# Reading the interface between a minibinder and an ArsR-type protein

Target, an HTH arsR-type domain-containing protein: MSSTESPDLTRMRQSADEAGRLLKALGNPDRLLLLCLLSQGESHVGGLEERLGIGQPTLSQQLGVLRREGLVETRKDGKQVYYRISSPQALAVIQTLYRLYCAEDGQ

Starting design, a 74-residue minibinder: SARELLARFERLGERYPELLDEVEIISGYLESAIESGGRDEVAMRRLREMLEYVAERNPELGRVMREIIRRVEQ

The predicted pose of the binder on its target:
């Protein structure tokens, strides 16, 4: 099928695809919680386990999804693997969701 | 030796990008288990929790992981 789509519509479709991938990656409560913690700073896997109570292998699976989608990055420090948010878009969405769902009155 | 098996586990894991995060996290637990001679109870528990998941997806990785666990538990 040949398309004579305007350049503006092409850009809109690309943006919708990118946003859709992001929202799909965020559509899991475990991943939302992981990103919420990582928005406060870098953490190693043991710290994430303790604070969220998410067990293995689920924790590794969810971190893998986030990394493959480009939302977090890793660094190794000896035996530890540290994760941090690397996507400004993901950070902005997580901060918005926090304000909407978790903000206290007057806080 | 258990350390030679760990090196093999890591090299083998490089061939399976769909398990990259699992392999890296397990490698950290395996190193802690080897270094402690199996006395790191947290690492050992995590390894056993992850063993079935890995073995189901990649039997060879599972076999190497299981052998390391056996050696450190003796």
């Amino acid at each position: 099928m040949s398309s004579t789509e305007s350049p503006d519509l092409t850009r809109m479709r690309q943006s919708a695809d990118e946003a859709g991938r992001l929202l799909k990656a965020l559509g899991n409560p475990d991943r939302l919680l992981l990103l919420c913690l990582l928005s406060q700073g870098e953490s190693h896997v043991g710290g994430l386990e303790e604070r969220l109570g998410i067990g293995q292998p689920t924790l590794s699976q969810q971190l893998g999804v986030l990394r493959r989608e480009g939302l977090v990055e890793t660094r190794k420090d000896g035996k530890q693997v540290y994760y941090r948010i690397s996507s400004p878009q993901a950070l902005a969405v997580i901060q918005t969701l926090y304000r909407l769902y978790c903000a206290e009155d007057g806080q | 030796s258990a350390r030679e098996l760990l090196a093999r586990f890591e090299r083998l894991g490089e061939r399976y990008p769909e398990l990259l995060d699992e392999v890296e996290i397990i490698s950290g637990y395996l190193e802690s288990a080897i270094e402690s001679g199996g006395r790191d109870e947290v690492a050992m528990r995590r390894l056993r929790e992850m063993l079935e998941y890995v073995a189901e997806r990649n039997p060879e990785l599972g076999r190497v992981m299981r052998e390391i666990i056996r050696r450190v538990e003796q």

The site on the target combines a helical face (V45, E49, P57, S60, Q61, L63, G64, R67, R68), strands (T74, K76, V81, Y83) and loop residues (Q56, G78, K79). The binder meets it mainly with helices 2 and 3. Binding was never measured: every structure and outcome here is a computational prediction.

All mutations are in the binder. Each mutant is built from and compared with the running best, initially the starting design.

## The target's K79 loop and R67 patch

Compare E35F/E49N/Y53R with the running best: which is predicted to bind more tightly?

Prediction: The running best, by a wide margin. The mutations remove binder E35's salt bridge to target K79 and the ring of binder Y53, which lies against target P57 and Q61 and hydrogen-bonds to the latter. Binder E49 only grazes the target. The mutant cannot be placed reliably, and no single mutation can be blamed.

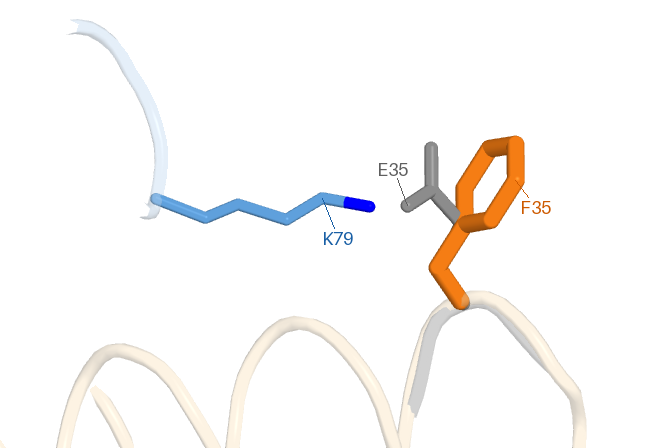
E35F overlaid on the earlier pose near target K79, with the old side chain gray, the new one orange and the target blue. In every panel, a dashed line is a polar contact in that particular model; the text counts only contacts that most of the models share.

In the model, does D21Y/E35T tighten or loosen the complex?

Prediction: It loosens it greatly, leaving no dependable binding arrangement. Binder D21 sits against target G64, forms a salt bridge with target R67 and hydrogen-bonds to target Y83. Tyrosine is uncharged and probably too bulky there. E35T also gives up the charge that pairs with target K79.

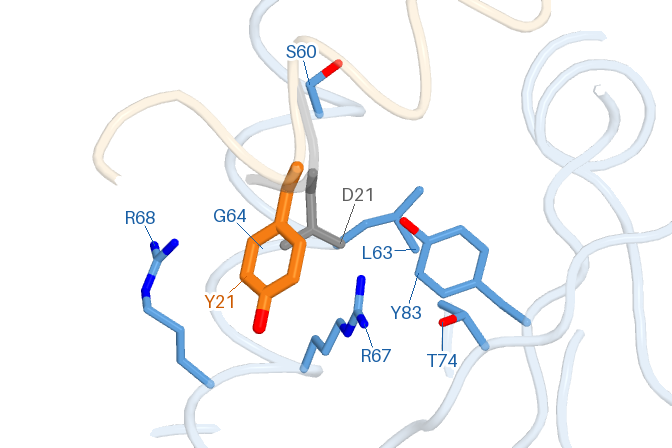
D21Y among target G64, R67 and Y83.

Is E18R/D21Y worth synthesizing if the goal is tighter binding?

Prediction: No, it is expected to bind far worse, and its position on the target is uncertain. The binder again loses the D21 carboxylate. E18R, in a binder loop that brushes target R68, may add repulsion between arginines.

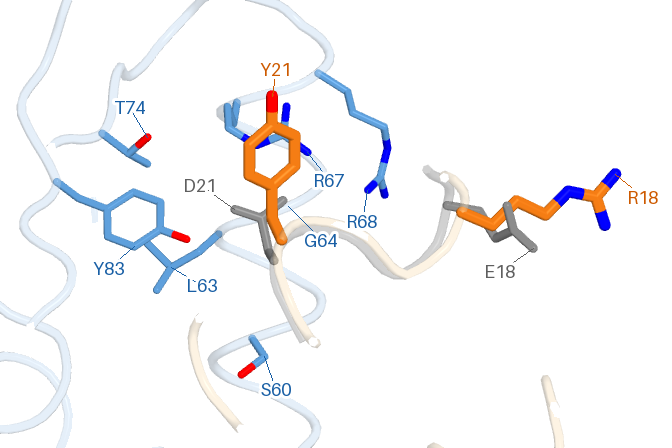
E18R/D21Y overlaid on the earlier pose, near target R67, R68 and Y83.

## The target's helical face

Which has the tighter predicted binding, E22Q or the running best?

Prediction: E22Q, which becomes the running best. On binder helix 2, E22 simply rests against target S60, whereas Q22 keeps that contact and adds a hydrogen bond. Glutamine is similar in size, but its neutral amide can donate hydrogen bonds as well as accept them, which plausibly explains the gain.

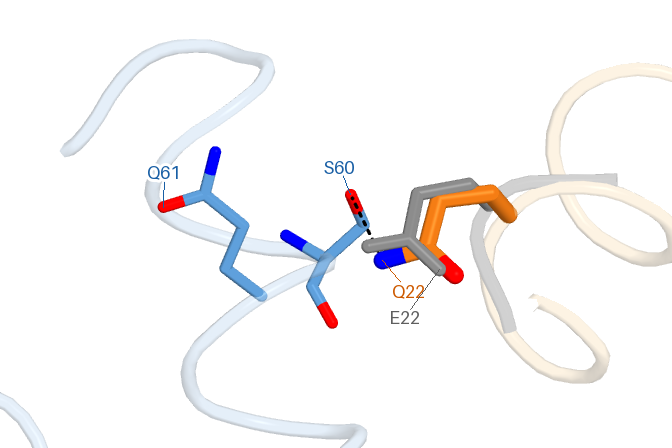
E22Q beside target S60 and Q61.

Does L20E/R46Y tighten or loosen the modelled complex?

Prediction: It loosens it sharply, and no clear docking emerges. Binder L20, on helix 2, leans on target R67. Binder R46, on helix 3, touches target Q56 and forms a salt bridge with target E49. The mutant replaces both a nonpolar contact and a paired charge, and either loss could matter.

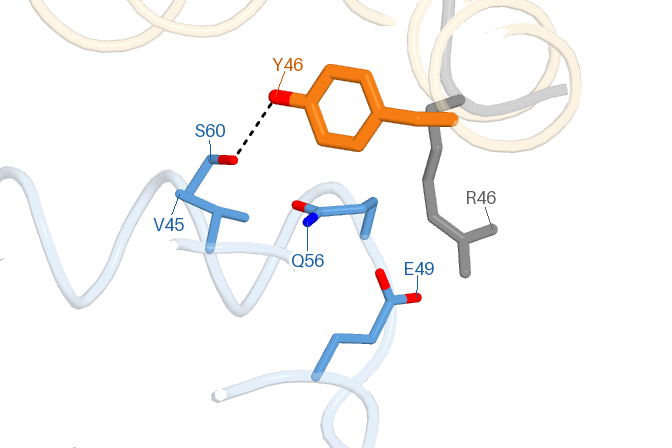
R46Y near target V45, E49 and Q56.

For tighter binding, is D21Y/G28A worth making?

Prediction: No, computed binding is much weaker, with no trustworthy placement. G28A adds a methyl group where binder helix 2 skims target K79. Losing binder D21's bonds to target R67 and Y83 is the likelier cause, since that loss recurs in poor mutants, although D21Y is not tested alone.

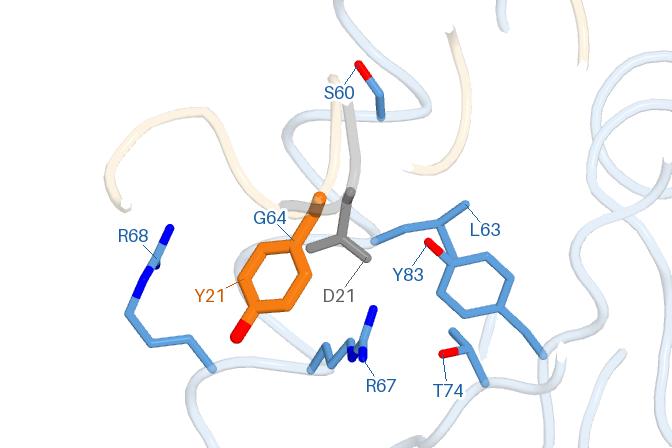
D21Y with target L63, G64, R67 and Y83.

Compare Q22R with the running best: which is expected to hold the target more tightly?

Prediction: The running best, by far. Binder Q22 hydrogen-bonds to target S60, but with arginine the model finds no convincing complex. Given that glutamine also beats glutamate, this position seems to suit a neutral, medium-sized polar group. A long cation may fit poorly on a helix already carrying target R67 and R68.

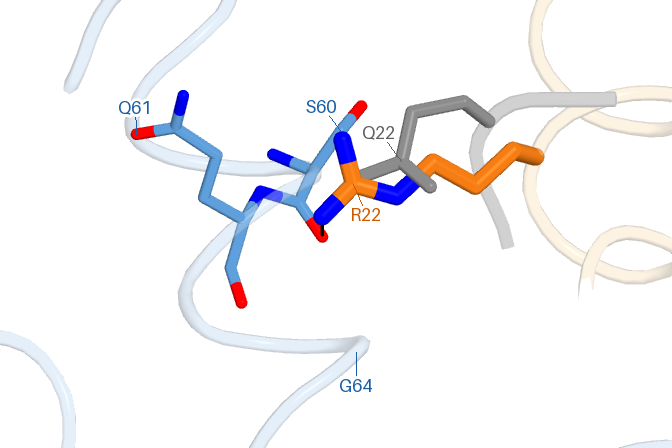
Q22R near target S60, Q61 and G64.

In the model, does M50A strengthen or weaken the complex?

Prediction: It weakens it severely, leaving the binding geometry unresolved. Binder M50, on helix 3, lies against target Q56, which alanine is probably too short to reach. The mutation stands alone, so the side chain matters, whether through that contact or by supporting its neighbours in the binder.

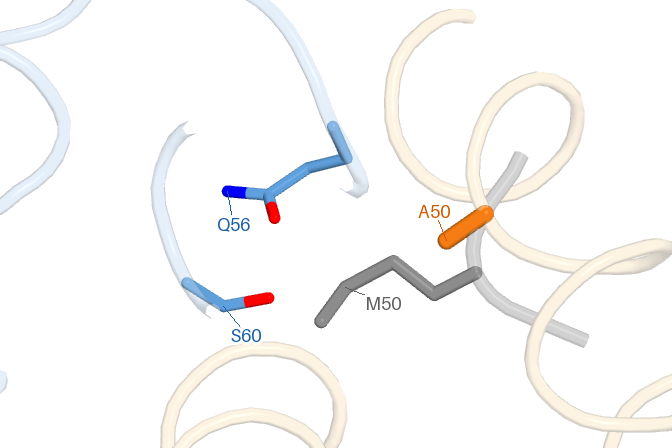
M50A beside target Q56 and S60.

## The target's strands and charged helical patches

Does E14R/E24Y/V42I merit synthesis as a tighter binder?

Prediction: Yes, modelled binding is far better, and it becomes the running best. On binder helix 2, E24 scarcely reaches the target's strands, while Y24 settles against target T74, R75, K76 and V81. A ring can cover valine and the nonpolar parts of the other residues. Binder positions 14 (helix 1) and 42 (helix 3) make no consistent target contact before or after. E24Y is thus the visible interface change, but its share of the gain is not isolated.

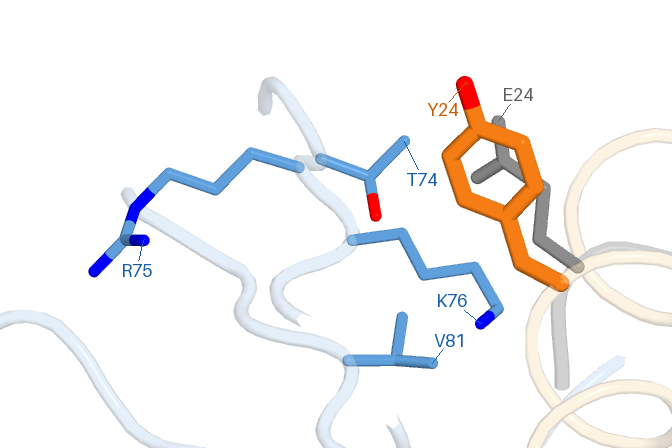
E24Y with target T74, R75, K76 and V81.

Between R46M and the running best, which binds more tightly in the model?

Prediction: The running best, by a large margin. Binder M46 still touches target E49 and Q56 and adds V45, but cannot form the salt bridge. Elsewhere, binder R45 pairs with target E49 and binder D21 with target R68, while binder P17, E18 and L20 lose contacts with target R67 and R68. Arginine at position 46 may therefore help set how the whole binder sits.

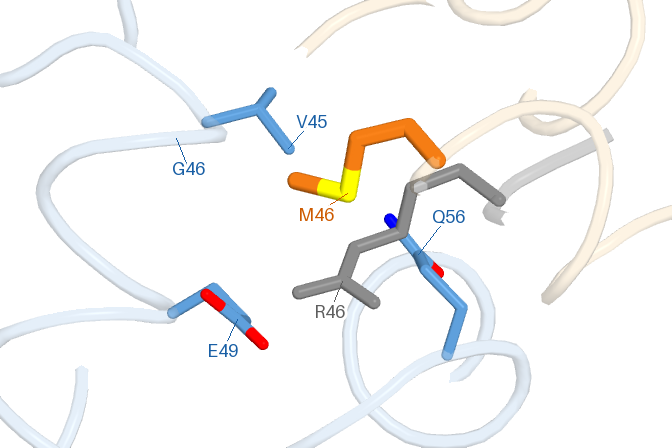
R46M among target V45, E49 and Q56.

Does L20R/I25Q/Y29D tighten or loosen the computed complex?

Prediction: It loosens it considerably. All three mutations lie on binder helix 2. R20 brings a positive charge close to target R67. Q25 gains a hydrogen bond to target Q56 but loses isoleucine's nonpolar contact with target V81. D29 drops tyrosine's hydrogen bond to target E49. Binder P17, E18 and Q22 also lose hydrogen bonds, so the cost may be spread widely.

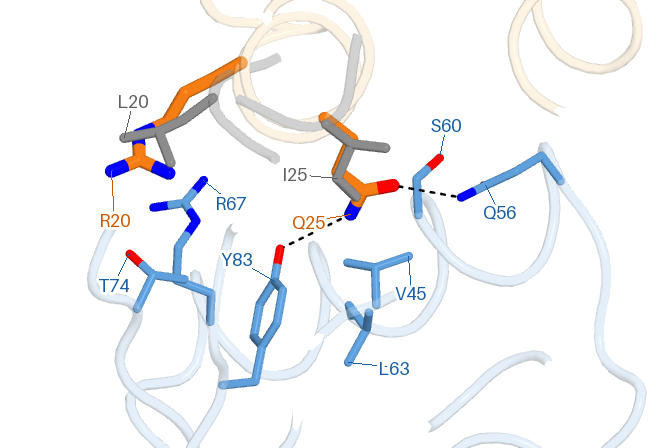
L20R/I25Q near target V45, Q56, S60 and R67.

Would P17G/R46Y be worth synthesizing for a tighter grip?

Prediction: No, predicted binding falls steeply, and the mutant has no well-defined position. Binder P17 hydrogen-bonds through its backbone to target R67, and glycine may make that loop too flexible. R46Y again removes the salt bridge to target E49, a loss it shares with R46M.

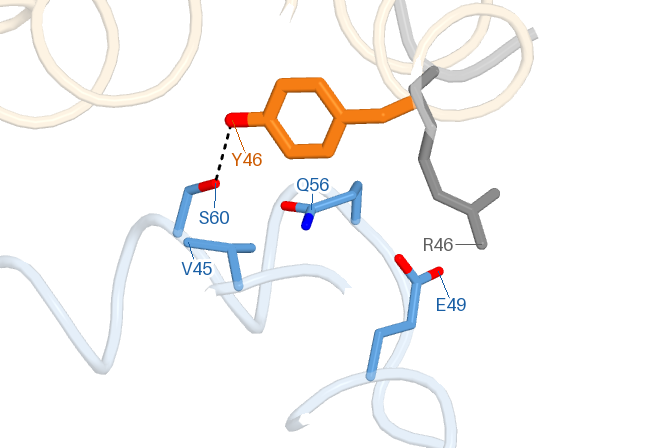
R46Y with target E49, Q56 and S60.

Compare D21L/Y53F with the running best: which has the stronger modelled binding?

Prediction: The running best, by a long way. Leucine is near aspartate in size, but cannot reproduce binder D21's polar bonds to target R67 and Y83, suggesting that bulk is not the only issue there. Y53F keeps the ring that meets target P57 and Q61 and removes only the hydroxyl. The mutant's own contacts cannot be assigned reliably.

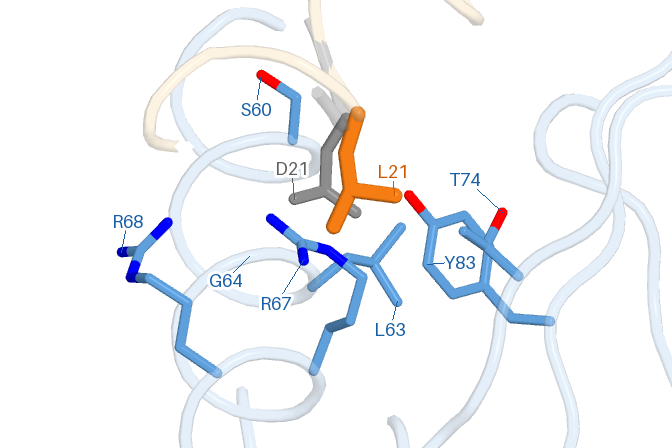
D21L overlaid on the earlier pose, near target G64, R67 and Y83.

## Around target K76 and K79

In the model, does E31M tighten or loosen the complex?

Prediction: Neither; modelled binding is about the same, and the running best keeps E31. That residue, on binder helix 2, rests on target K79 without a salt bridge. Methionine keeps the contact and also reaches target G78. The charge appears dispensable, and the extra contact brings no evident benefit.

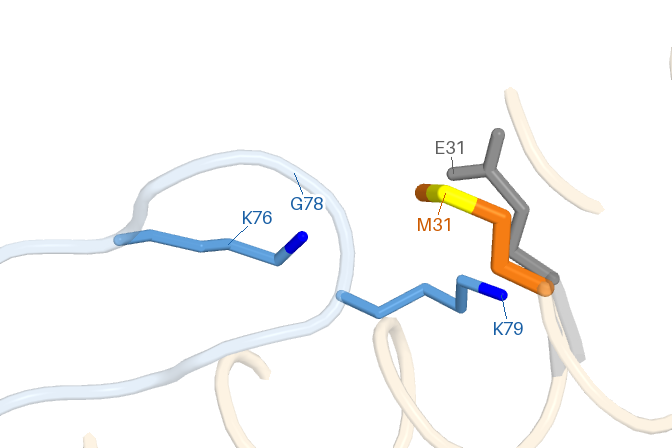
E31M beside target K76, G78 and K79.

Is G28D worth making in pursuit of tighter binding?

Prediction: No, it is expected to bind much more weakly, with no credible docked arrangement. Binder G28 lies just within reach of target K76 and K79, so an acid might look attractive. Glycine may instead leave room for helix 2 to approach closely, though its sparse contacts do not establish the cause.

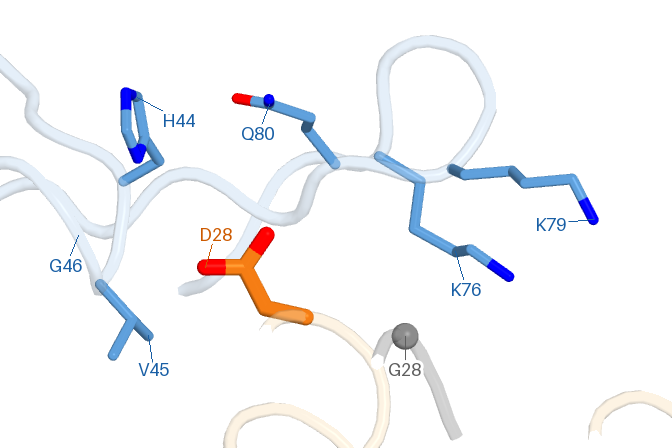
G28D near target V45, K76 and K79.

Which is computed to bind more tightly, Y24L/M65A or the running best?

Prediction: Y24L/M65A, which becomes the running best. Binder L24 keeps tyrosine's contacts with target K76 and V81 but gives up T74 and R75. Binder Y29 also loses its hydrogen bond to target E49. Position 65, on binder helix 4, has no lasting target contact in either form. Leucine may suit the nonpolar patch, or M65A may act indirectly; the contacts alone do not explain the gain.

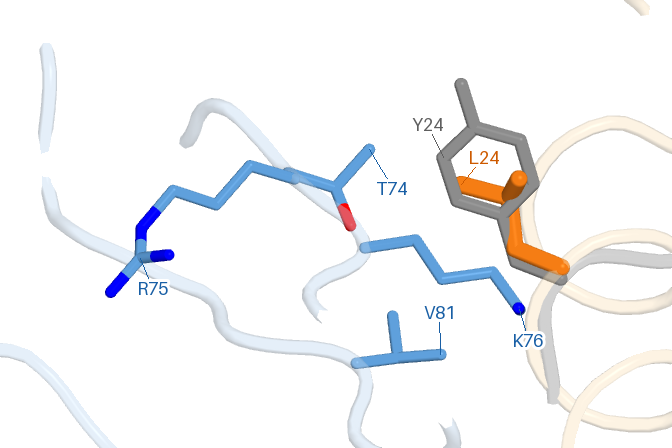
Y24L with target T74, R75, K76 and V81.

## Around target R67, R68 and Q56

Does L20D/D21M/S27Q tighten or loosen the predicted complex?

Prediction: It loosens it drastically, and the binder's placement becomes uncertain. On helix 2, L20D removes the leucine lying against target R67, D21M removes the carboxylate serving target R67 and Y83, and S27Q enlarges a residue that hardly meets target K76. In this combination, an acid at binder position 20 apparently cannot stand in for D21.

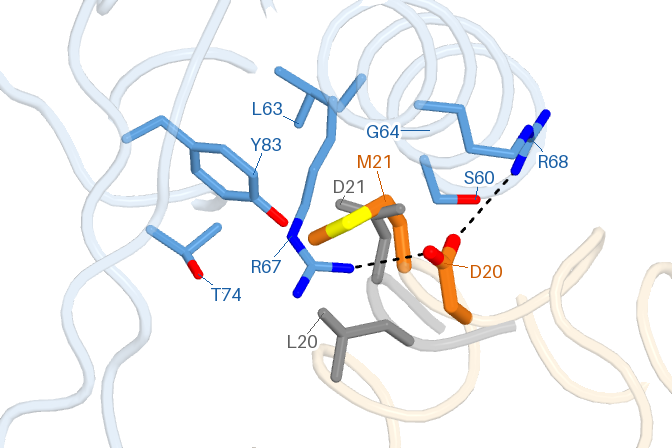
L20D/D21M near target G64, R67 and Y83.

Is E10D/E18Q/E49F a good candidate to synthesize for tighter binding?

Prediction: No, its computed binding is far worse. On binder helix 1, D10 loses a marginal contact with target K76. In the loop, Q18 lacks the backbone hydrogen bond that E18 makes to target R68. On helix 3, F49 meets target P57 instead of Q56. Binder Y53 gains a hydrogen bond to target Q61, but binder I25 and R46 lose packing against target S60 and E49, respectively, suggesting a shifted fit.

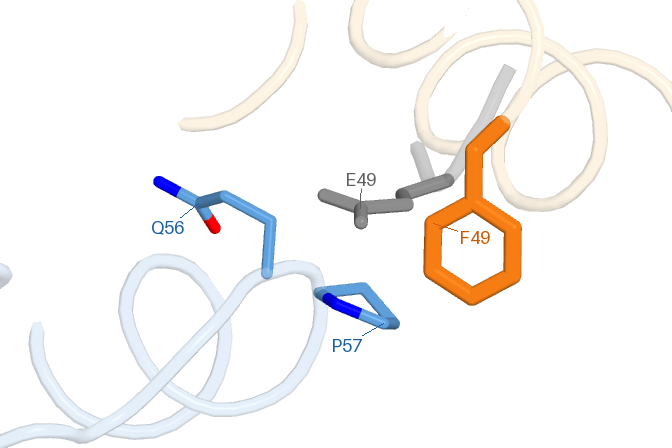
Binder E49F beside target Q56 and P57.

## The whole interface

The overall best design is the one reached with Y24L/M65A. It differs from the start by E14R/E22Q/E24L/V42I/M65A, is predicted to bind far better, and has a confidently modelled interface.

Its sequence: SARELLARFERLGRRYPELLDQVLIISGYLESAIESGGRDEIAMRRLREMLEYVAERNPELGRVAREIIRRVEQ

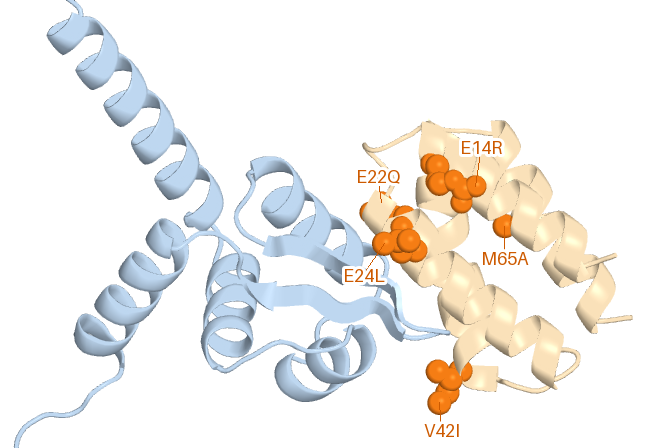
The final complex, with the target pale blue, the binder pale orange and side chains that differ from the start as orange spheres.

The predictions favor a polar core on binder helix 2: aspartate at 21 for target R67 and Y83, and glutamine at 22 for the side chain and backbone of target S60. Around it they favor nonpolar residues, with binder L20 on target R67, binder L24 on target K76 and V81, and binder I25 on target V45, S60 and V81. Tyrosine is also accommodated at 24.

On binder helix 3, they favor arginine at 46 for target E49 and methionine at 50 for target Q56. The best design also retains binder Y53 against target P57 and Q61, binder E35 paired with target K79, and backbone hydrogen bonds from binder P17 and E18 to target R67 and R68. Binder position 31 accepts glutamate or methionine.

Single mutations give the clearest predicted warnings: avoid arginine at binder position 22, aspartate in place of G28, methionine at 46 and alanine at 50. Combined mutations also argue, less directly, against removing the D21 carboxylate, placing a charge at position 20 or making position 25 polar.